# Mutating a helical minibinder against a Liberibacter TPR protein

The binder covered a long, mostly helical surface of the target, where hydrophobic patches lay among polar side chains and proline-bearing loops. The target was the ancillary SecYEG translocon subunit/cell division coordinator CpoB TPR domain-containing protein of Liberibacter crescens, possibly a single domain of it.

Target sequence: MIASWFGYTYWEQNKNDKIGDALIEAIKLSNENKLEKALAAFKDISSKNNKSYDMMSRMYTASTLARMGRIQDSIEKFSEVFNDISFPNVIRDIARLHSSWLFISIEKYPQAIAVLKNLDTPNNPLRYSAREALGLAALKTGDIKTAKETLQKIIKDKNPPSGVVSHAQMMLSNIQASGK

Starting binder, 74 residues: MEEILKEFFEELRKKGIAKIDLIELLEELTKFLEKNDLDSKEEDIDELVKQVIIEWFKEVKEYYEKEKEKEKNQ

Structure prediction before any mutation:
């Protein structure tokens, strides 16, 4: 009885170990900038019918596509992640934030603003990066009031990341110089 | 980063490292980050998620190796 239960549990763990090993190896390929191989490895993991590993595989597929210059394909893949309500909020929000910068890179500012809409909350660890992206996108659409307000939230907060503060200060200075 | 990982895993081990799957792991990370009001850049969070997955997978493997040794000694 117990021996057959342990045999079954070990068999299930061995399958999950192989998928996990594949994910770690695919991350290594991506870190080594072997983008075509990394992409193929992530897609293979997605075919294994394990939702947890498929989630991370889709995240990293999207990142790999972006690094290859396939921006629209990357945005679509990130949207598969952030639209799945069964996925952890931190992963969905990372996907949203990545999508926002991709939209900015192809000058689709209203779409960037749309995916950023709910990331600026008091306890969200991505709130400063979201404010930075939102400030830039708002500025590009001509919404100077929103841009100023959003960027000033970065500067007025206690202990914001120094790189985000520097970028926010530059954008505010540029708005001031333009007389807006 | 290294201090954040250490604190997170100390809390996670209290719940049983091998009792959770990858989605539950990342849900716990979400709660941990919200509770501690950490201000992190997107790039820092991406790296943190990668390190959490790598370390968790390593500890799950170690847990099952210990269980295998116990079974072998019976």
């Amino acid at each position: 009885m117990i021996a057959s239960w342990f045999g079954y549990t070990y068999w299930e763990q061995n399958k999950n170990d192989k998928i996990g090993d594949a994910l770690i190896e695919a991350i290594k390929l991506s870190n080594e900038n072997k983008l075509e191989k990394a992409l193929a490895a992530f897609k293979d993991i997605s075919s294994k019918n394990n939702k947890s590993y498929d989630m991370m595989s889709r995240m990293y597929t999207a990142s790999t596509l972006a690094r290859m210059g396939r921006i629209q394909d990357s945005i679509e893949k990130f949207s598969e992640v952030f639209n799945d309500i069964s996925f952890p909020n931190v992963i969905r929000d990372i996907a949203r934030l990545h999508s926002s910068w991709l939209f900015i890179s192809i000058e689709k500012y209203p779409q960037a603003i749309a995916v950023l809409k709910n990331l600026d909350t008091p306890n969200n660890p991505l709130r400063y990066s979201a404010r930075e992206a939102l400030g830039l996108a708002a500025l590009k659409t001509g919404d100077i009031k929103t841009a100023k307000e959003t960027l000033q939230k970065i500067i007025k907060d206690k202990n914001p990341p120094s790189g985000v503060v520097s970028h926010a200060q530059m954008m505010l200075s540029n708005i001031q110089a333009s007389g807006k | 980063m290294e201090e954040i990982l250490k604190e997170f895993f100390e809390e996670l081990r209290k719940k049983g490292i091998a009792k959770i799957d990858l989605i539950e792991l990342l849900e716990e990370l979400t709660k941990f980050l919200e509770k501690n009001d950490l201000d992190s850049k997107e790039e820092d969070i991406d790296e943190l998620v990668k390190q959490v997955i790598i370390e968790w997978f390593k500890e799950v493997k170690e847990y099952y190796e210990k269980e295998k040794e116990k079974e072998k000694n019976q």

All structures and outcomes here were predicted computationally, and none was tested by experiment.

The binder met the target through helix 2, helix 3 and the loop between them. A script made each design by mutating the best binder so far, called the reference. Mutated residues always belong to the binder, and their partners are marked as the target's.

## 1. Positions 30, 38 and 45

This design had aspartate in place of Thr30, isoleucine in place of Leu38 and leucine in place of Ile45. Thr30 had rested on target Val90, Leu38 had grazed target Pro125 and Arg127, and Ile45 had lain against target Ile94 and Leu126.

After these mutations, the binder was predicted to bind tighter, and it became the reference. Asp30 added a hydrogen bond to the backbone of target Val90, Leu45 extended its contacts to target Val90 and Pro125, and Ile38 stayed peripheral. Either gain may have outweighed a lost hydrogen bond between binder Glu42 and target His98.

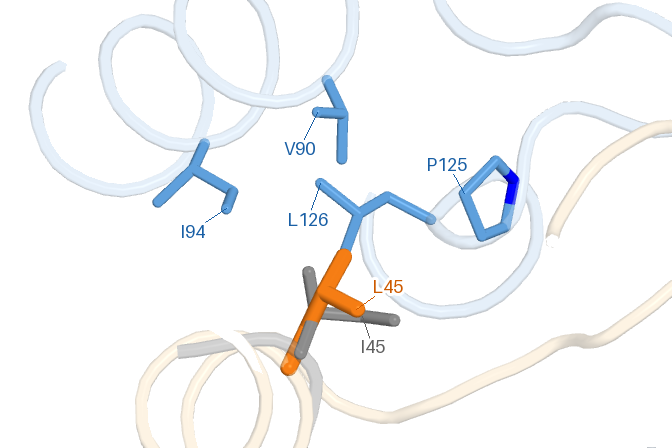
Leucine (orange) in place of Ile45 (gray), with target Val90, Ile94, Pro125 and Leu126 (blue). These views use one predicted model apiece and draw its polar contacts as dashes; some don't hold up in repeat predictions, and the text doesn't count them.

## 2. Positions 27, 30 and 33

Helix 2 received serine in place of Glu27, proline in place of Asp30 and isoleucine in place of Leu33. The old residues had contacted target Pro88, Val90 and Pro125, respectively.

Versus the reference, this design was predicted to be a far weaker binder. It could not be placed reliably on the target. Proline lacks the backbone amide hydrogen that a helix uses, so distortion of helix 2 was a plausible cause.

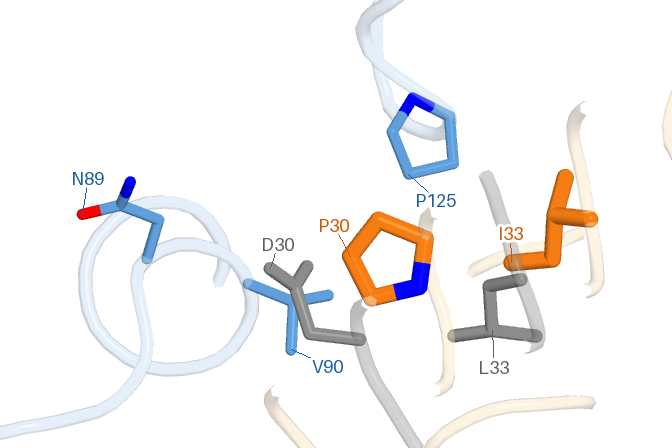
Proline in place of Asp30 and isoleucine in place of Leu33, with target Asn89, Val90 and Pro125.

## 3. Positions 34, 46 and 50

The mutations were serine in place of Glu34, isoleucine in place of Asp46 and methionine in place of Lys50. Glu34 had brushed target Asn123, Asp46 had hydrogen-bonded to target His98, and Lys50 had leaned on target Ile27 and Tyr60.

With these mutations made, the binder was expected to bind much worse. Ser34 and Met50 kept the old contacts, while Ile46 lay against target Ile94 and His98 without the hydrogen bond. That loss may have mattered, as may looser packing at binder Leu26 and Val49.

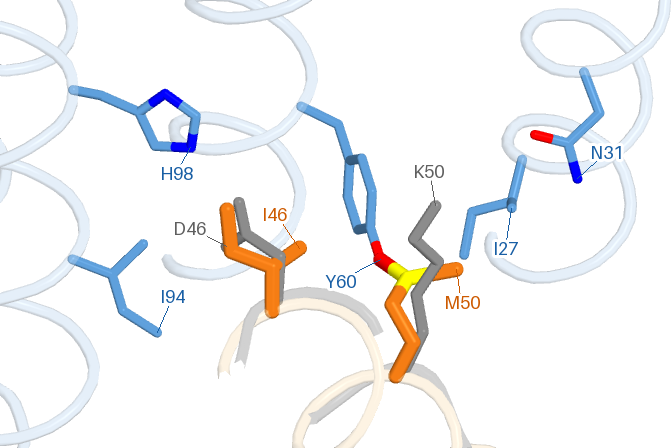
Methionine in place of Lys50 and isoleucine in place of Asp46, with target Ile27, Tyr60, Ile94 and His98.

## 4. Positions 21, 34 and 54

This design carried proline in place of Asp21, proline in place of Glu34 and valine in place of Ile54. The originals had only skimmed target Ser52, Asn123 and Ile24, respectively.

For predicted binding, the combination was highly detrimental, and no dependable bound arrangement emerged. With so little direct contact at stake, backbone strain, particularly from Pro34 in helix 2, seemed the likelier explanation.

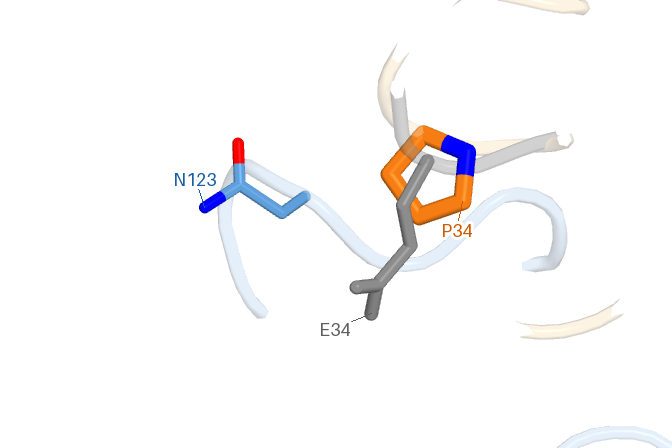
Proline in place of Glu34, with target Asn123.

## 5. Position 42

The single mutation was leucine in place of Glu42, at the start of helix 3. The glutamate had touched target Leu97 and hydrogen-bonded to target Trp101 and Ser129.

After this mutation, modelled binding was tighter, and the design became the reference. Leu42 settled among target Ile94, Leu97, His98 and Leu126. This largely nonpolar pocket probably suited leucine better than a carboxylate, whose hydrogen bonds may not have repaid the cost of shedding water.

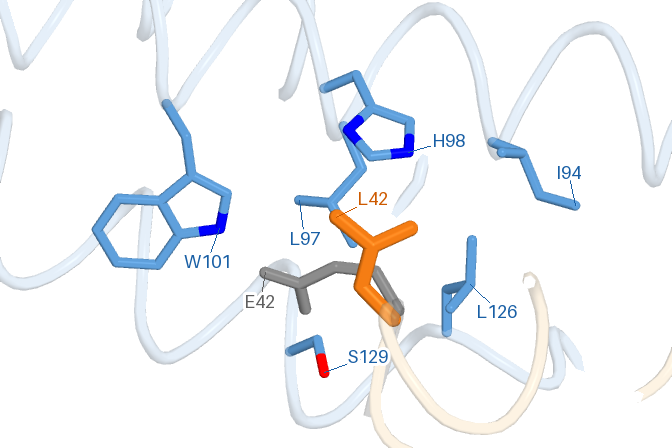
Leucine in place of Glu42, with target Ile94, Leu97, His98, Trp101, Leu126 and Ser129.

## 6. Position 49

Helix 3 received leucine in place of Val49, which had sat against target Ile91.

Versus the reference, this design was the weaker binder in the prediction. Leu49 kept target Ile91 and reached target Met56, but binder Ile23 lost target Phe87 and binder Leu45 lost target Pro125. The larger side chain may have crowded a snug site and shifted the packing around it.

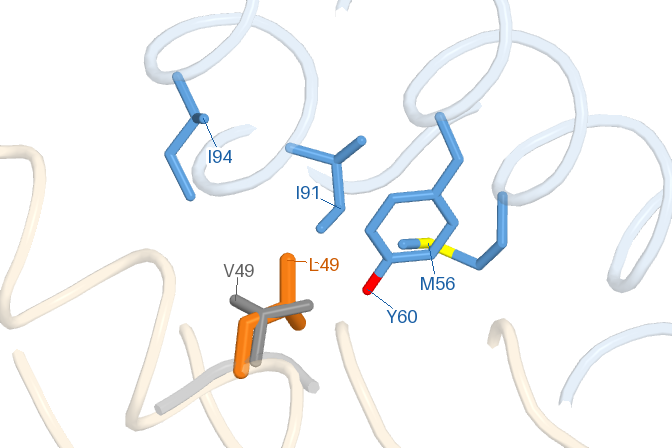
Leucine in place of Val49, with target Met56, Tyr60, Ile91 and Ile94.

## 7. Position 71

This design had aspartate in place of Glu71, which had grazed target Phe6 from the far end of helix 3.

With this mutation made, the binder was expected to bind about equally well, and the reference stood. Asp71 only brushed target Phe6 and Tyr10, so shortening this peripheral acid probably changed little.

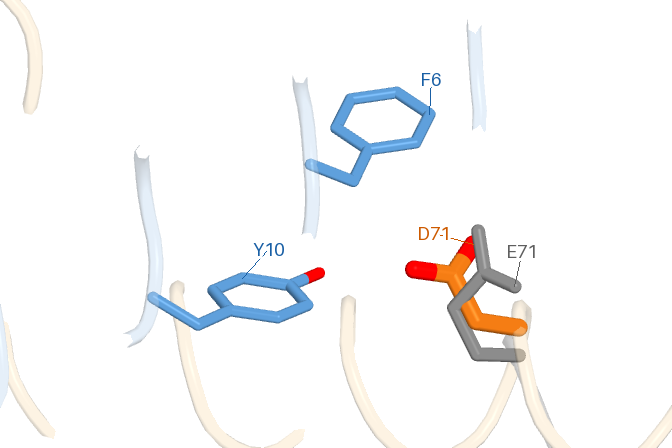
Aspartate in place of Glu71, with target Phe6 and Tyr10.

## 8. Positions 41, 50 and 64

The mutations were serine in place of Lys41, glutamate in place of Lys50 and leucine in place of Tyr64. Lys41 had skimmed target Leu126 and Ser129, Lys50 had contacted target Tyr60, and Tyr64 had rested on target Gln13.

For computed binding, the set was roughly neutral and was not kept. Ser41 remained marginal, Glu50 touched target Ile27 and hydrogen-bonded to target Tyr60, and Leu64 met target Gln13 and Asp17. These sites appeared tolerant, even of charge reversal at position 50.

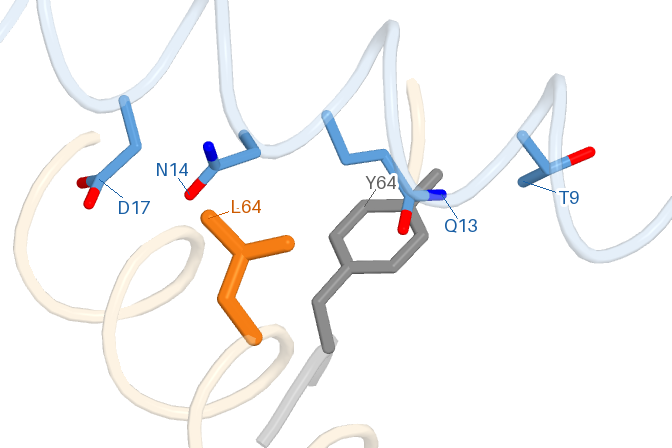
Leucine in place of Tyr64, with target Gln13 and Asp17.

## 9. Positions 26, 42 and 64

This design carried lysine in place of Leu26, alanine in place of Leu42 and tryptophan in place of Tyr64. Leu26 had nestled against target Met56, Pro88 and Ile91, Leu42 had filled the pocket by target Leu97, and Tyr64 had touched target Gln13.

After these mutations, predicted binding was far looser, with no trustworthy placement of the binder. Putting a charge into one hydrophobic patch while vacating another was a likely cause, although the tryptophan could also have contributed.

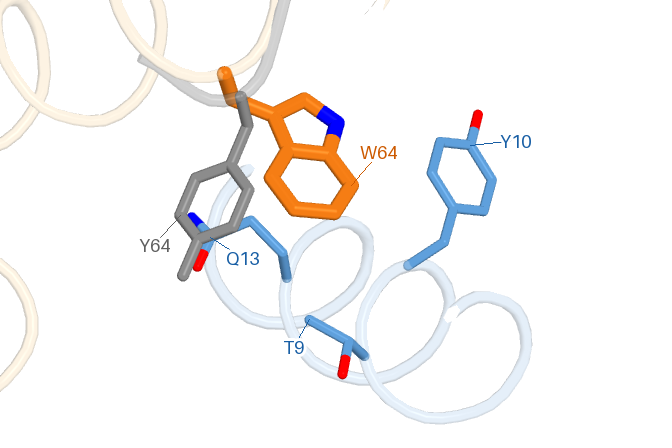
Tryptophan in place of Tyr64, overlaid on the reference pose, with target Thr9, Tyr10 and Gln13.

## 10. Positions 34, 39 and 44

The binder received lysine in place of Glu34, threonine in place of Asp39 and glutamate in place of Asp44. Glu34 had brushed target Asn123, and Asp44 had lacked a steady partner. In the loop, Asp39 had formed a salt bridge with target Arg127 and touched target Tyr128 and Pro161.

Versus the reference, this design was predicted to be the stronger binder and replaced it. Lys34 rested on target Asn123, Thr39 traded the salt bridge for a hydrogen bond to the backbone of target Asn159, and Glu44 stayed free. Binder Asp30 regained its bond to target Val90, and binder Ser40 gained one to target Ser129. Better seating of the loop may have helped, but no mutation was tested alone.

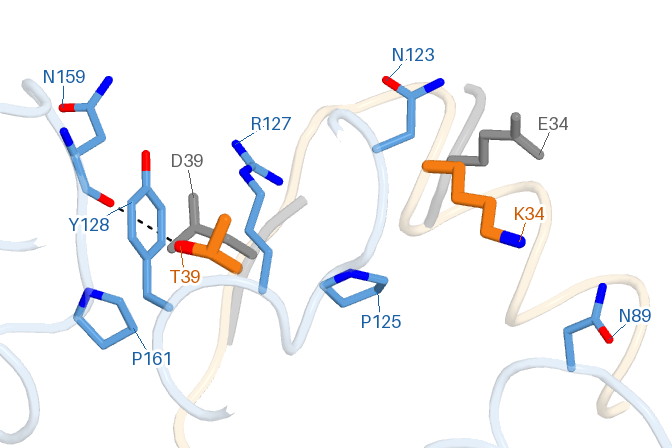
Threonine in place of Asp39 and lysine in place of Glu34, with target Asn123, Arg127, Tyr128, Asn159 and Pro161.

## 11. Positions 41, 71 and 72

The mutations were arginine in place of Lys41, leucine in place of Glu71 and glycine in place of Lys72. Lys41 had skimmed the surface around target Pro161, Glu71 had touched target Phe6, and Lys72 had made no lasting contact.

With these in place, the binder was expected to bind about as well, so the reference stayed. Arg41 lay against target Pro161 and Gly163, while Leu71 and Gly72 found no steady partners. Such edge contacts probably contributed little.

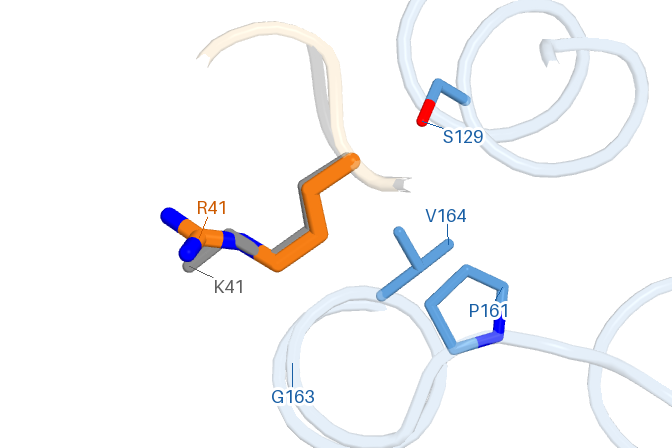
Arginine in place of Lys41, with target Ser129, Pro161, Gly163 and Val164.

## 12. Positions 30, 39 and 45

This design had glutamate in place of Asp30, glutamine in place of Thr39 and tyrosine in place of Leu45. Asp30 and Thr39 had hydrogen-bonded to the target backbone at Val90 and Asn159, respectively, and Leu45 had contacted target Ile94 and Leu126.

For predicted binding, the set was strongly detrimental. Glu30 moved its bond to target Asn89, Gln39 preserved the old contacts, and Tyr45 left target Ile94 for target Pro125. A bulky, polar-tipped ring may have fitted that aliphatic patch poorly, though its effect was not isolated.

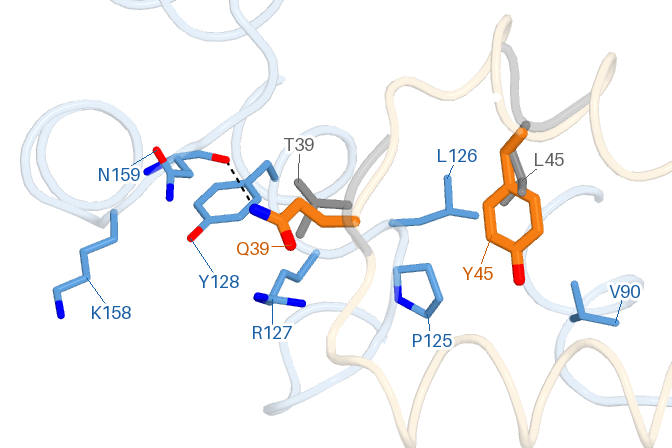
Glutamine in place of Thr39 and tyrosine in place of Leu45, with target Pro125, Leu126, Tyr128 and Asn159.

## 13. Positions 37, 40 and 50

The binder received glycine in place of Asp37, proline in place of Ser40 and glutamate in place of Lys50. Asp37 had formed a salt bridge with target Arg127, Ser40 had made backbone hydrogen bonds with target Pro125 and Ser129, and Lys50 had touched target Tyr60.

After these mutations, modelled binding was much as before, and they were not retained. The salt bridge and Ser40's bonds disappeared, but Gly37 hydrogen-bonded to target Asn159 and Glu50 to target Tyr60. Gains may have balanced losses, or the old bonds may have been worth little.

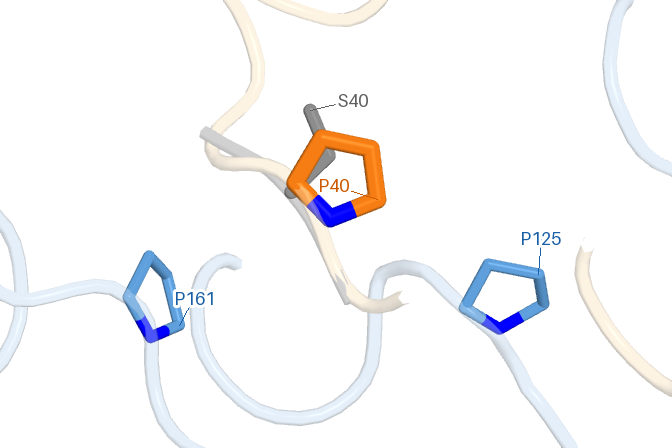
Proline in place of Ser40, with target Pro125 and Pro161.

## 14. Positions 21, 41 and 57

The mutations were lysine in place of Asp21, isoleucine in place of Lys41 and tryptophan in place of Phe57. Binder Asp21 had grazed target Ser52, and Lys41 the area around target Pro161. Phe57 had covered target Asp17, Gly20, Asp21 and Ile24.

Versus the reference, which stayed, this design was predicted to be about as good a binder. Lys21 had no steady partner, Ile41 touched target Pro161, and Trp57 kept the ring contacts while hydrogen-bonding to target Asp21. The space over target Gly20 apparently accepted either ring.

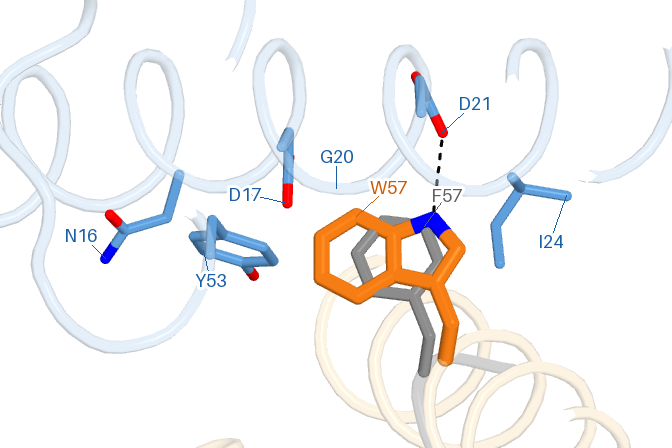
Tryptophan in place of Phe57, with target Asp17, Gly20, Asp21 and Ile24.

## 15. Positions 41, 53 and 57

This design carried glutamine in place of Lys41, lysine in place of Ile53 and tyrosine in place of Phe57. Lys41 had skimmed target Pro161 and its surroundings, Ile53 had pressed against target Met56, and Phe57 had lain over target Gly20 and its neighbours.

With these mutations made, the binder was expected to bind far worse. Gln41 met target Gly163 and Val164, and Tyr57 hydrogen-bonded to target Asp21 but left target Asp17. Lys53 still touched target Met56, while binder Leu22 lost target Tyr53 and binder Leu26 lost target Met56. A charge disturbing this hydrophobic cluster was a plausible but unproven cause.

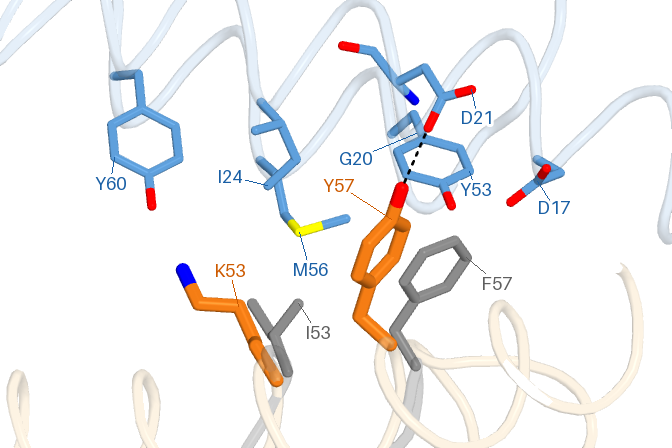
Tyrosine in place of Phe57 and lysine in place of Ile53, with target Gly20, Asp21, Tyr53 and Met56.

## 16. Position 40

Proline in place of Ser40 was tested alone. The serine had made backbone hydrogen bonds with target Pro125 and Ser129.

For computed binding, the mutation was about neutral and was not kept. Pro40 lost both bonds and touched the target only lightly, while binder Lys34 and Thr39 gained contact with target Pro125. The loop seemed able to compensate by rearranging.

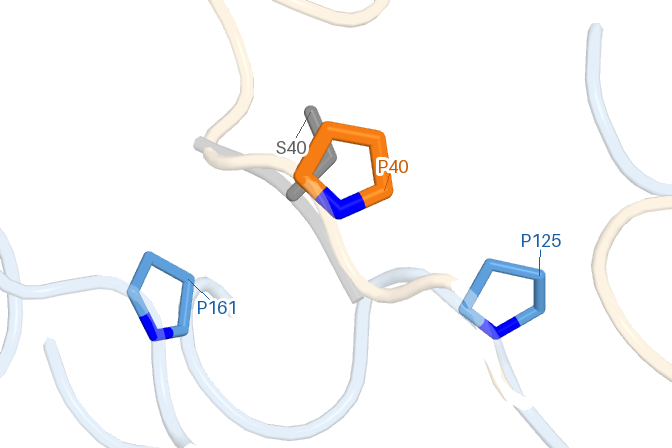
Proline in place of Ser40, beside target Pro125 and Pro161.

## The best design and what the target favored

Design 10 was the best overall and was predicted to bind far better than the start. It carried Asp30, Ile38 and Leu45 from design 1, Leu42 from design 5, and its own Lys34, Thr39 and Glu44.

Final sequence: MEEILKEFFEELRKKGIAKIDLIELLEELDKFLKKNDITSKLEELDELVKQVIIEWFKEVKEYYEKEKEKEKNQ

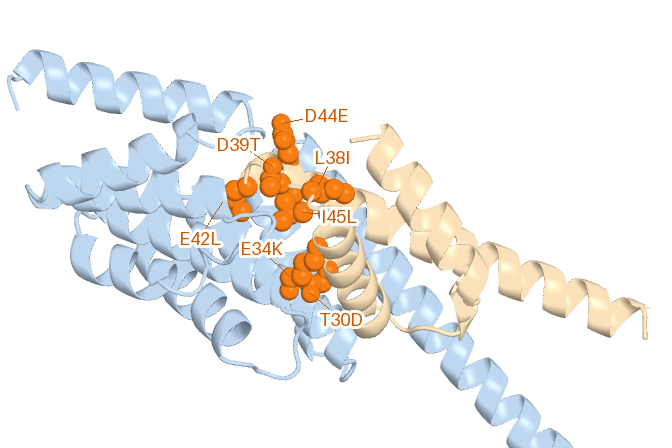
The final complex, with the target pale blue, the binder pale orange and side chains that differ from the start as orange spheres.

The predictions favored a core of well-fitted aliphatic side chains. Binder Leu22, Ile23, Leu26, Val49 and Ile53 covered the region around target Met56, Pro88 and Ile91, while binder Leu42 and Leu45 covered the patch around target Ile94. Single mutations gave the clearest evidence: leucine over glutamate at position 42, and valine over leucine at 49.

Around that core, the favored designs had short polar side chains, with binder Asp30 and Thr39 bonding to the target backbone and binder Asp46 to target His98. Phenylalanine or tryptophan served at position 57, and binder positions 37, 40, 41, 50 and 71 appeared tolerant.

On the less direct evidence of combined mutations, the predictions favored avoiding proline in helix 2, charge at positions 26 and 53, a very small residue at 42, a bulky ring at 45 and a nonpolar residue at 46.